# Fitting an antibody to MraZ, side chain by side chain

A glutamate projects from a strand of the target, just past an acidic loop, and meets a serine of the starting antibody. The target is the transcriptional regulator MraZ from a Candidatus Aenigmatarchaeota archaeon, and the binder is an antibody Fv.

Target: MAGENFTFRGHFPVTFRDGKTRLPKKWLQAFPEGKAYALITSSEEDGAEYLGIYPRRNPDAKVELPVRNHVLHIDQEARRSLGIAYIDGSLTAVGMMDHAEFWDTGRLEAYMKSASFPHELLEKIHPRIS

Starting design: VH: EVQLQESGPSLVKPSQTLSLTCSVTGDPDIIGSYSWIRKFPGNKLEYMGYITYNGKTYYHPSLKSRISITRDTSKNQYYLQLNSVTTEDTATYYCASLNGDVWGAGTTVTVSS VL: DIVLTQSPATLSVTPGDSVSLSCRASQSVSGFLHWYQQKSHESPRLLIKYAKHRISGIPSRFSGSGSGTDFTLSINSVETEDFGMYFCQQISKKPWTFGGGTKLEIK

The two are predicted to dock like this:
Amino acid sequence: MAGENFTFRGHFPVTFRDGKTRLPKKWLQAFPEGKAYALITSSEEDGAEYLGIYPRRNPDAKVELPVRNHVLHIDQEARRSLGIAYIDGSLTAVGMMDHAEFWDTGRLEAYMKSASFPHELLEKIHPRIS
Amino acid sequence: EVQLQESGPSLVKPSQTLSLTCSVTGDPDIIGSYSWIRKFPGNKLEYMGYITYNGKTYYHPSLKSRISITRDTSKNQYYLQLNSVTTEDTATYYCASLNGDVWGAGTTVTVSS
Amino acid sequence: DIVLTQSPATLSVTPGDSVSLSCRASQSVSGFLHWYQQKSHESPRLLIKYAKHRISGIPSRFSGSGSGTDFTLSINSVETEDFGMYFCQQISKKPWTFGGGTKLEIK
């Protein structure tokens, strides 16, 4: 079954423009029906908020986003459902094994250098760390 | 474009409850995450707390016994309640987006007899 | 609580001068530090996030540097619109705290 048990690894610079971003080619097989399921996640540590996407709907990730030609689309209705005002500019797509997250790049840089950075993420974030 | 506006009383008596509203306009799709920050006389800023888009709250430990941050998502309004105020609560109160990108104009509250 | 010490408290300069504002943390905040500007009768304005990342729309004469405990906001060729208060904020460890501010004023 396409999309089952896909593992999201690595981190990749991405640019959001007009509610669209290109996904890493390696991740396209996670979305065989051209659909991703989204939520907004927040960090307990600093309150930062970031978009997460899953290959399948689950209790937390219910908002459907189209993935067409390796482009993730966030239209106005999806923004309303997620409770986000605007996603634009340079972010980093981060593989989290069972899902992907889109982090502010400056935040990711600060987090990866902090003492709080989980060692298990270090081993999974390719390539310079593992 | 998102805009924030604080409203509420400018004068509150000691021991009363200070209640402020942050109204969010400019994009009706926004159920965001918002902070309350205050600036004391003498330019000292204090981060009071926040409420996330999914309703989780954080409060500064020194305020935790008397602060409440709530919301009405149907009105896109966010509320600060500070109980048992003293003259030390005299400040300009701001609401801001959690990431600090957008701030309201601020509302000055004086606590005095 | 992490204390942020900003220096100098007041910096008097002529337009066209280049300046550096210091923020020192009582313990490491890694890169979890923001810089704000606040002019008279205005709300704070975020200039730099995560130590060095300039916010869209902020003039390139503003730059941030540092990591850990020592941070600098630099203004290259100060303009008349730049006078006002500057605050650093750490978001590494709760409670999140601000520095005491640096007042940039005309000489």

All structures and binding effects here, however plausible, are computed rather than measured. HC and LC mark the antibody's heavy and light chains, each numbered sequentially, and unmarked residues belong to the target. Each candidate is built from and compared with the reference, the best design so far.

## Candidate 1

The mutations are HC Y53M + LC G31Y + LC Y50D. In CDR-H2, HC Y53 rests against I40 and hydrogen-bonds to its backbone. LC G31 grazes A110, while LC Y50, in CDR-L2, lies across D104, G106 and R107.

Predicted affinity falls sharply. No reliable pose emerges, so explanations are tentative: both original tyrosine rings are gone, and the new aspartate could be repelled by D104.

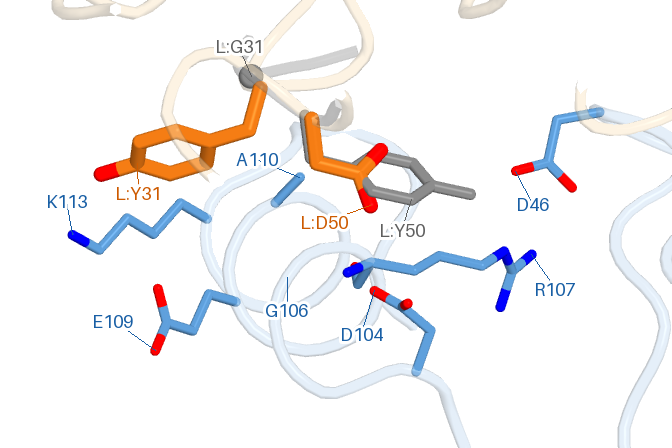
LC Y50D and LC G31Y are overlaid on the reference pose near D104, R107 and A110, with old side chains gray, new ones orange and target residues blue. Here and below, any dashes link polar atoms that lie close in one sampled model; the description keeps to bonds found in a majority of the models.

## Candidate 2

Next comes HC I31N + LC S30A + LC H53Y. HC I31 brushes G83, LC S30 sits against S114, and LC H53 contacts G106 and hydrogen-bonds to E109.

This ranks better and becomes the reference. The asparagine and alanine keep their predecessors' contacts, while LC Y53 retains the E109 bond and extends onto T105. Broader coverage of that helix may help, though the tyrosine is not tested alone.

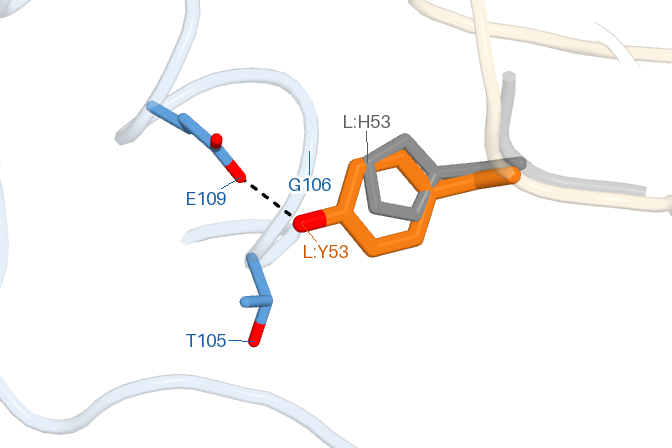
LC H53Y is shown beside T105, G106 and E109.

## Candidate 3

In HC D29L + HC N31Y + LC G31E, the outgoing residues make only glancing contacts, with R80, G83 and A110 respectively.

Computed binding goes down. The leucine finds no steady partner, and the tyrosine merely skims R80, G83 and I84. LC E31 meets A110 and forms a salt bridge with K113, but also approaches negatively charged E109. Meanwhile HC Y53 loses its I40 hydrogen bond and its contact with E49. These costs may outweigh the new bridge.

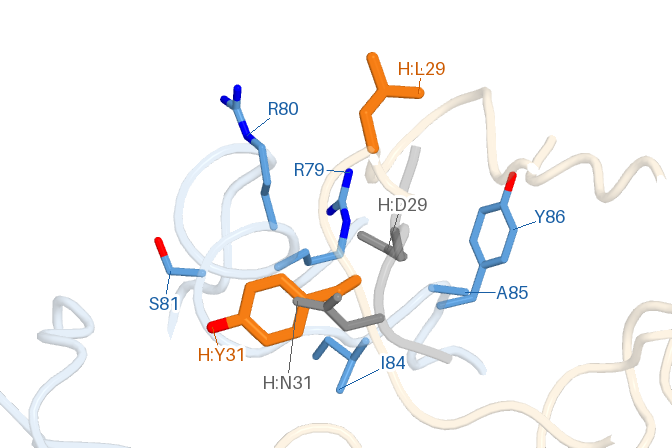
HC D29L and HC N31Y appear near R80, I84 and A85.

## Candidate 4

HC D29H + LC Y50V + LC I91A alters three loops. HC D29 is lightly in touch with R80, LC Y50 covers D104, G106 and R107, and LC I91, in CDR-L3, leans on D46.

The candidate ranks far worse, and its placement cannot be trusted. Shortening both light-chain side chains plausibly leaves gaps against the helix and the acidic loop.

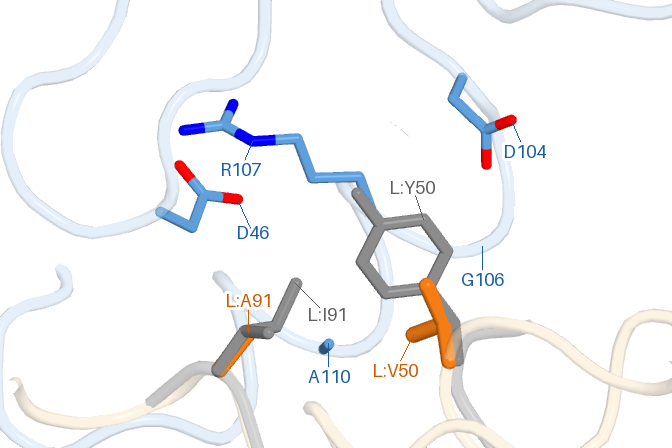
LC Y50V and LC I91A are superimposed on the reference pose by D46, D104, G106 and R107.

## Candidate 5

Here the set is HC S33Q + HC T52N + HC Y53N + HC D101A. HC S33 hydrogen-bonds to E49, and HC Y53 lies against I40 and E49, bonding to the I40 backbone. HC T52 and HC D101 have no stable target contact.

Predicted affinity rises, and all four mutations carry forward. HC Q33 rests on E49 and bonds to the G47 backbone, while HC N53 hydrogen-bonds to S42 and E49. HC N52 and HC A101 remain out of contact. Elsewhere, LC K94 gains a bond to the E45 backbone and LC F32 leaves D46. The new polar network may help, as may removing a negative charge when the site is so acidic.

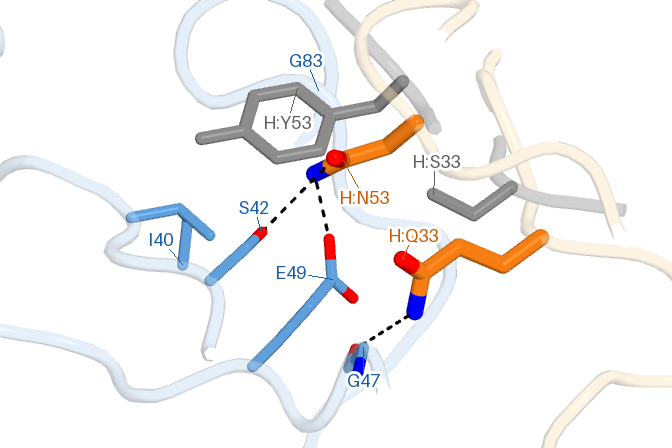
HC Y53N and HC S33Q are drawn with I40, S42, G47 and E49.

## Candidate 6

HC D29W + HC Q33S changes CDR-H1. HC D29 now lacks a steady partner, whereas HC Q33 engages G47 and E49.

The result is a better predicted binder and the new reference. HC W29 settles against I84 and A85, and the restored serine hydrogen-bonds to E49. Light-chain packing against D46, G47 and D104 returns, although the hydrogen bonds of HC N53 and the bond from LC K94 to E45 disappear. Covering a nonpolar patch is a likely benefit, but the serine may share the credit.

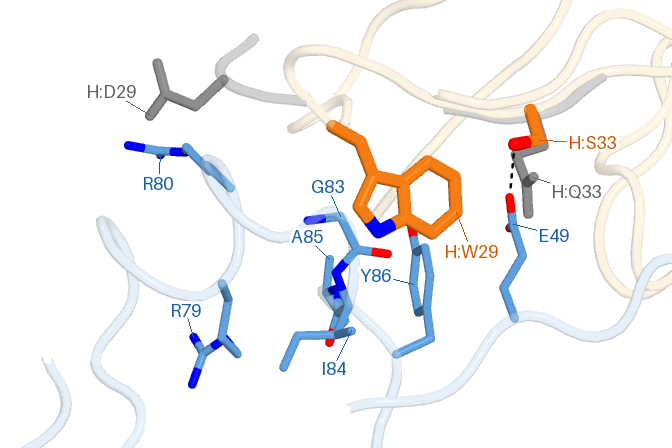
HC D29W and HC Q33S are shown near E49, I84 and A85, with the old binder laid onto the new pose.

## Candidate 7

HC W29D + HC N53Y + LC A30S restores three starting residues. Beforehand, HC W29 covers I84 and A85, HC N53 grazes I40 and E49, and LC A30 meets S114.

Down goes computed binding. Yet the aspartate bonds to Q76 and forms a salt bridge with R80, the tyrosine regains its I40 and E49 contacts, and the serine still meets S114. Exposed polar pairs compete with water, so they may not compensate for uncovering the nonpolar patch.

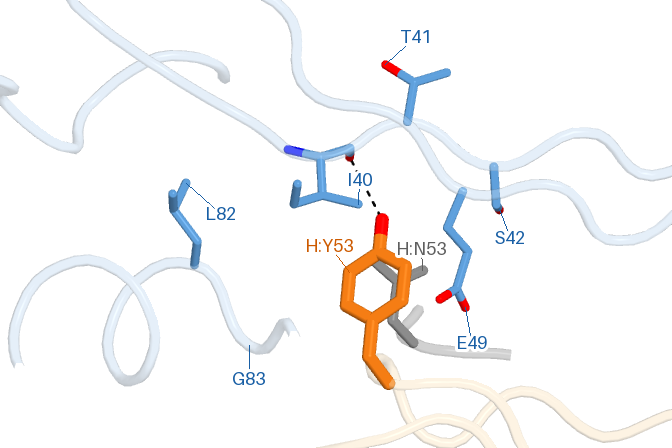
HC N53Y is shown among I40, S42 and E49.

## Candidate 8

The combination is HC W29D + HC I30F + HC S33Q + LC R54S. The outgoing heavy-chain residues contact I84 and A85, R80, and E49 respectively. LC R54 makes no lasting contact.

It ranks worse. The aspartate only brushes R80, HC F30 and LC S54 find no partner, and the glutamine touches E49 without the serine's hydrogen bond. HC N53 gains a bond to E49, but LC F32 leaves D46 and LC W96 leaves G47. Reduced packing on both chains is a plausible cause.

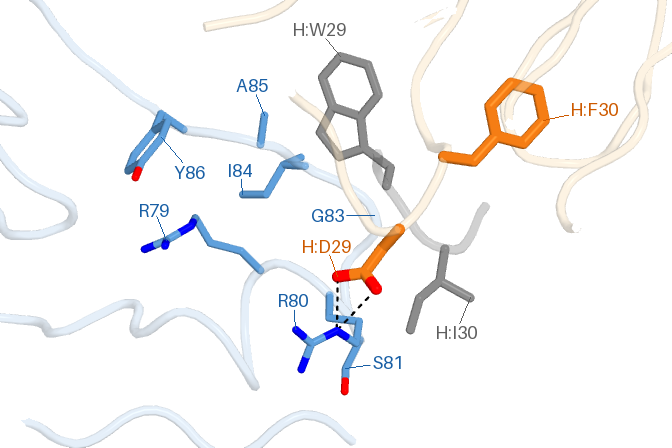
HC W29D and HC I30F appear alongside R80, I84 and A85.

## Candidate 9

HC Y50L + LC F32Y pairs a residue with no steady target contact and a CDR-L1 ring nestled against D46, A110 and Y111.

Predicted affinity falls. The leucine stays out of contact, while LC Y32 keeps A110 and Y111 and adds a bond to the Y111 backbone. It loses D46, however, and HC I30 leaves R80. The hydroxyl may shift the ring unfavorably, or the leucine may act indirectly.

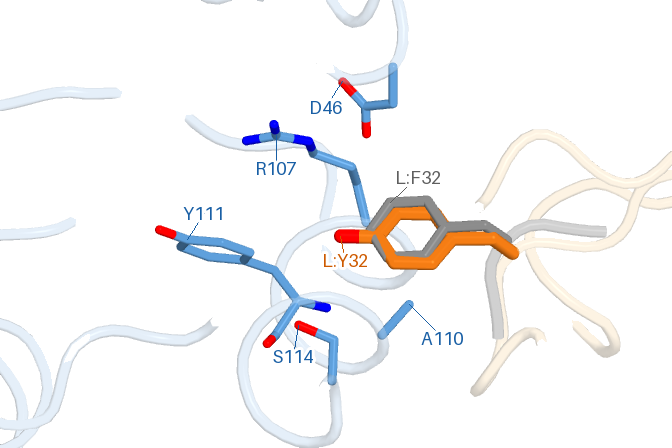
LC F32Y is drawn with D46, A110 and Y111.

## Candidate 10

With HC W29V + HC N53L, the residues replaced are the tryptophan over I84 and A85 and the asparagine skimming I40 and E49.

Computed binding is essentially unchanged, and the reference stays. Valine keeps only A85, while leucine fits against I40, E49 and G83 and bonds to E49 through its own backbone. Packing gained at one position may offset packing lost at the other.

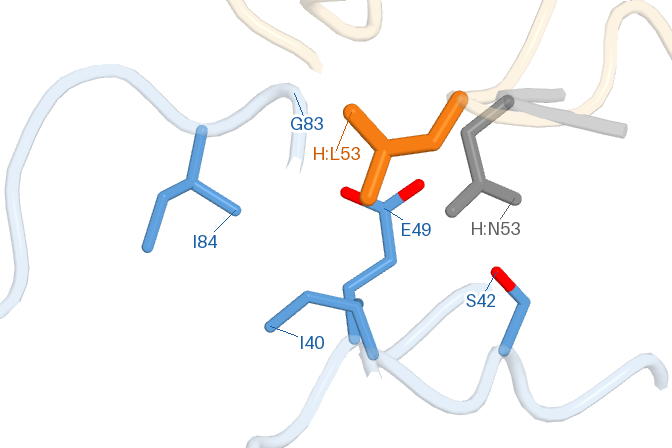
HC N53L is shown near I40, E49 and G83.

## Candidate 11

HC D27L + LC A30Q replaces an aspartate that grazes Q76 and an alanine resting on S114.

This is a poorer predicted binder. The leucine has no stable contact, the glutamine still meets S114, and LC F32 slips away from D46. The longer side chain may disturb CDR-L1, but the contacts do not settle the cause.

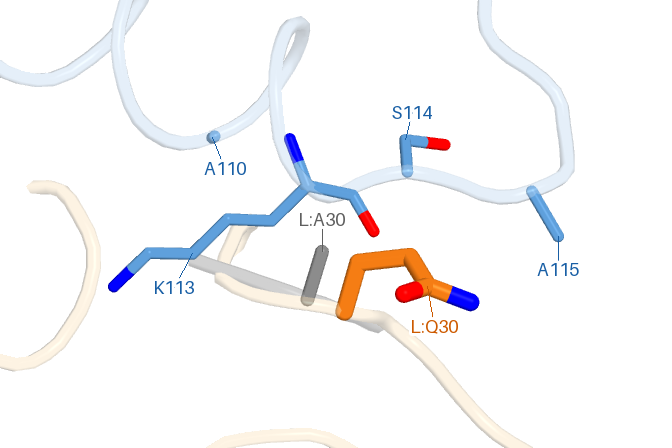
LC A30Q appears beside K113 and S114.

## Candidate 12

In HC S33L + HC N54V, the serine being replaced hydrogen-bonds to E49, and the asparagine has no steady partner.

The pair ranks worse. Valine adds no contact, leucine presses against E49, and HC I30 loses R80. Covering a carboxylate without offering it a hydrogen bond is probably costly.

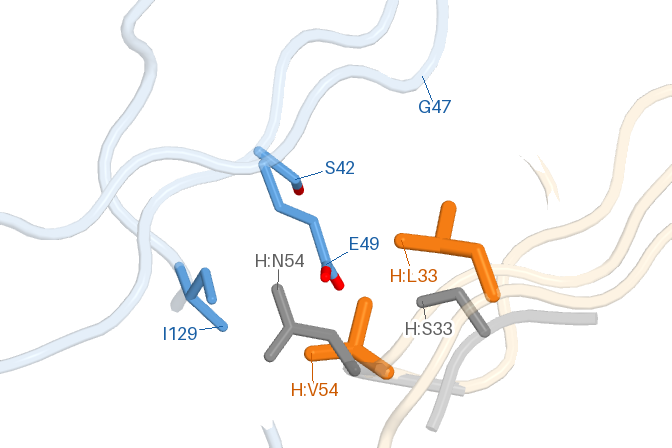
HC S33L and HC N54V are drawn with S42, G47 and E49.

## Candidate 13

The mutations are HC W29S + HC N53S + LC Y50F + LC S92R. HC W29 covers I84 and A85, and LC Y50 spans D104, G106 and R107. HC N53 lightly touches I40 and E49, as LC S92 does E45.

Predicted affinity falls steeply, leaving no dependable pose. Lost tryptophan packing, the missing tyrosine hydroxyl or crowding by arginine could each contribute.

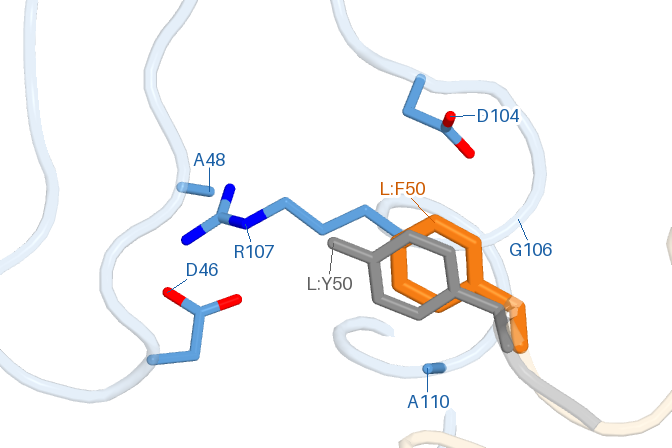
LC Y50F is overlaid on the reference pose near D104, G106 and R107.

## Candidate 14

LC Y50H + LC S92G changes the ring across D104, G106 and R107 and the serine that brushes E45.

Computed binding goes down. Histidine holds G106 and R107 but loses D104, and glycine makes no steady contact. The smaller ring probably covers too little, although glycine could also loosen CDR-L3.

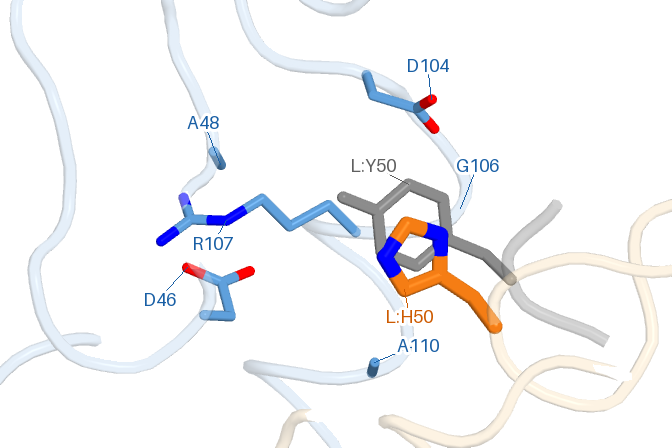
LC Y50H is shown with D104, G106 and R107.

## Candidate 15

HC I30S + HC L98F + LC G31P + LC W96Y involves both chains. HC I30 rests on R80, and LC W96 on D46 and G47. HC L98, in CDR-H3, grazes G47 and E49, while LC G31 skims A110.

The candidate is a much poorer predicted binder, with no credible placement. Proline may distort CDR-L1, and the changed rings may fit badly around G47, but these remain guesses.

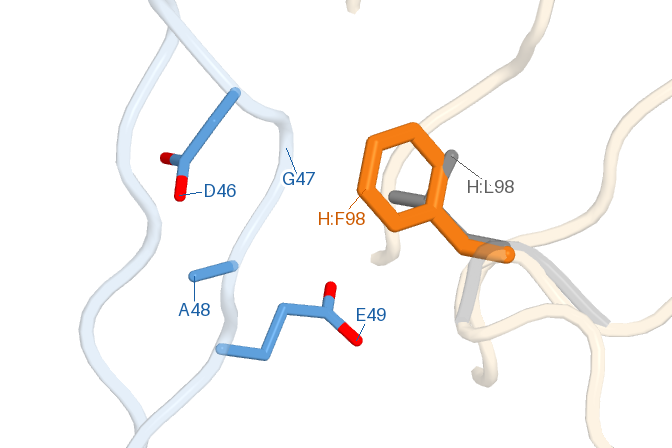
HC L98F is superimposed on the reference pose beside D46, G47 and E49.

## What the predictions favor

Candidate 6 is the best design overall. It ranks far better than the start, with a moderately confident predicted interface, and carries HC D29W + HC I31N + HC T52N + HC Y53N + HC D101A + LC S30A + LC H53Y.

Final design: VH: EVQLQESGPSLVKPSQTLSLTCSVTGDPWINGSYSWIRKFPGNKLEYMGYINNNGKTYYHPSLKSRISITRDTSKNQYYLQLNSVTTEDTATYYCASLNGAVWGAGTTVTVSS VL: DIVLTQSPATLSVTPGDSVSLSCRASQSVAGFLHWYQQKSHESPRLLIKYAKYRISGIPSRFSGSGSGTDFTLSINSVETEDFGMYFCQQISKKPWTFGGGTKLEIK

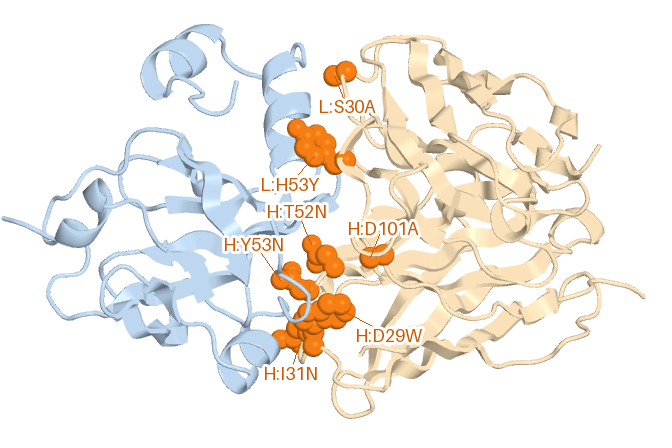
The final complex shows the target in pale blue, the binder in pale orange and side chains that differ from the start as orange spheres.

The predictions favor aromatic coverage of the target helix running from T105 to K113, by LC F32, LC Y50 and LC Y53. Every candidate replacing LC Y50 ranks lower, though always with other mutations present. Lysines complement the site's acids: LC K49 pairs with D104, LC K52 with E109 and HC K56 with E44. LC W96 lies against D46 and G47.

On the heavy chain, the models favor nonpolar contact with I84 and A85 from HC position 29, where tryptophan serves and valine is tolerated alongside HC L53. HC I30 rests on R80, and HC position 33 appears to need a hydrogen-bond donor near E49.

The changes to avoid appear to be shrinking LC Y50, placing acids beside D104 or E109, and covering E49 with leucine from HC position 33. Above all, a new hydrogen bond or salt bridge does not ensure better predicted binding when established packing is lost.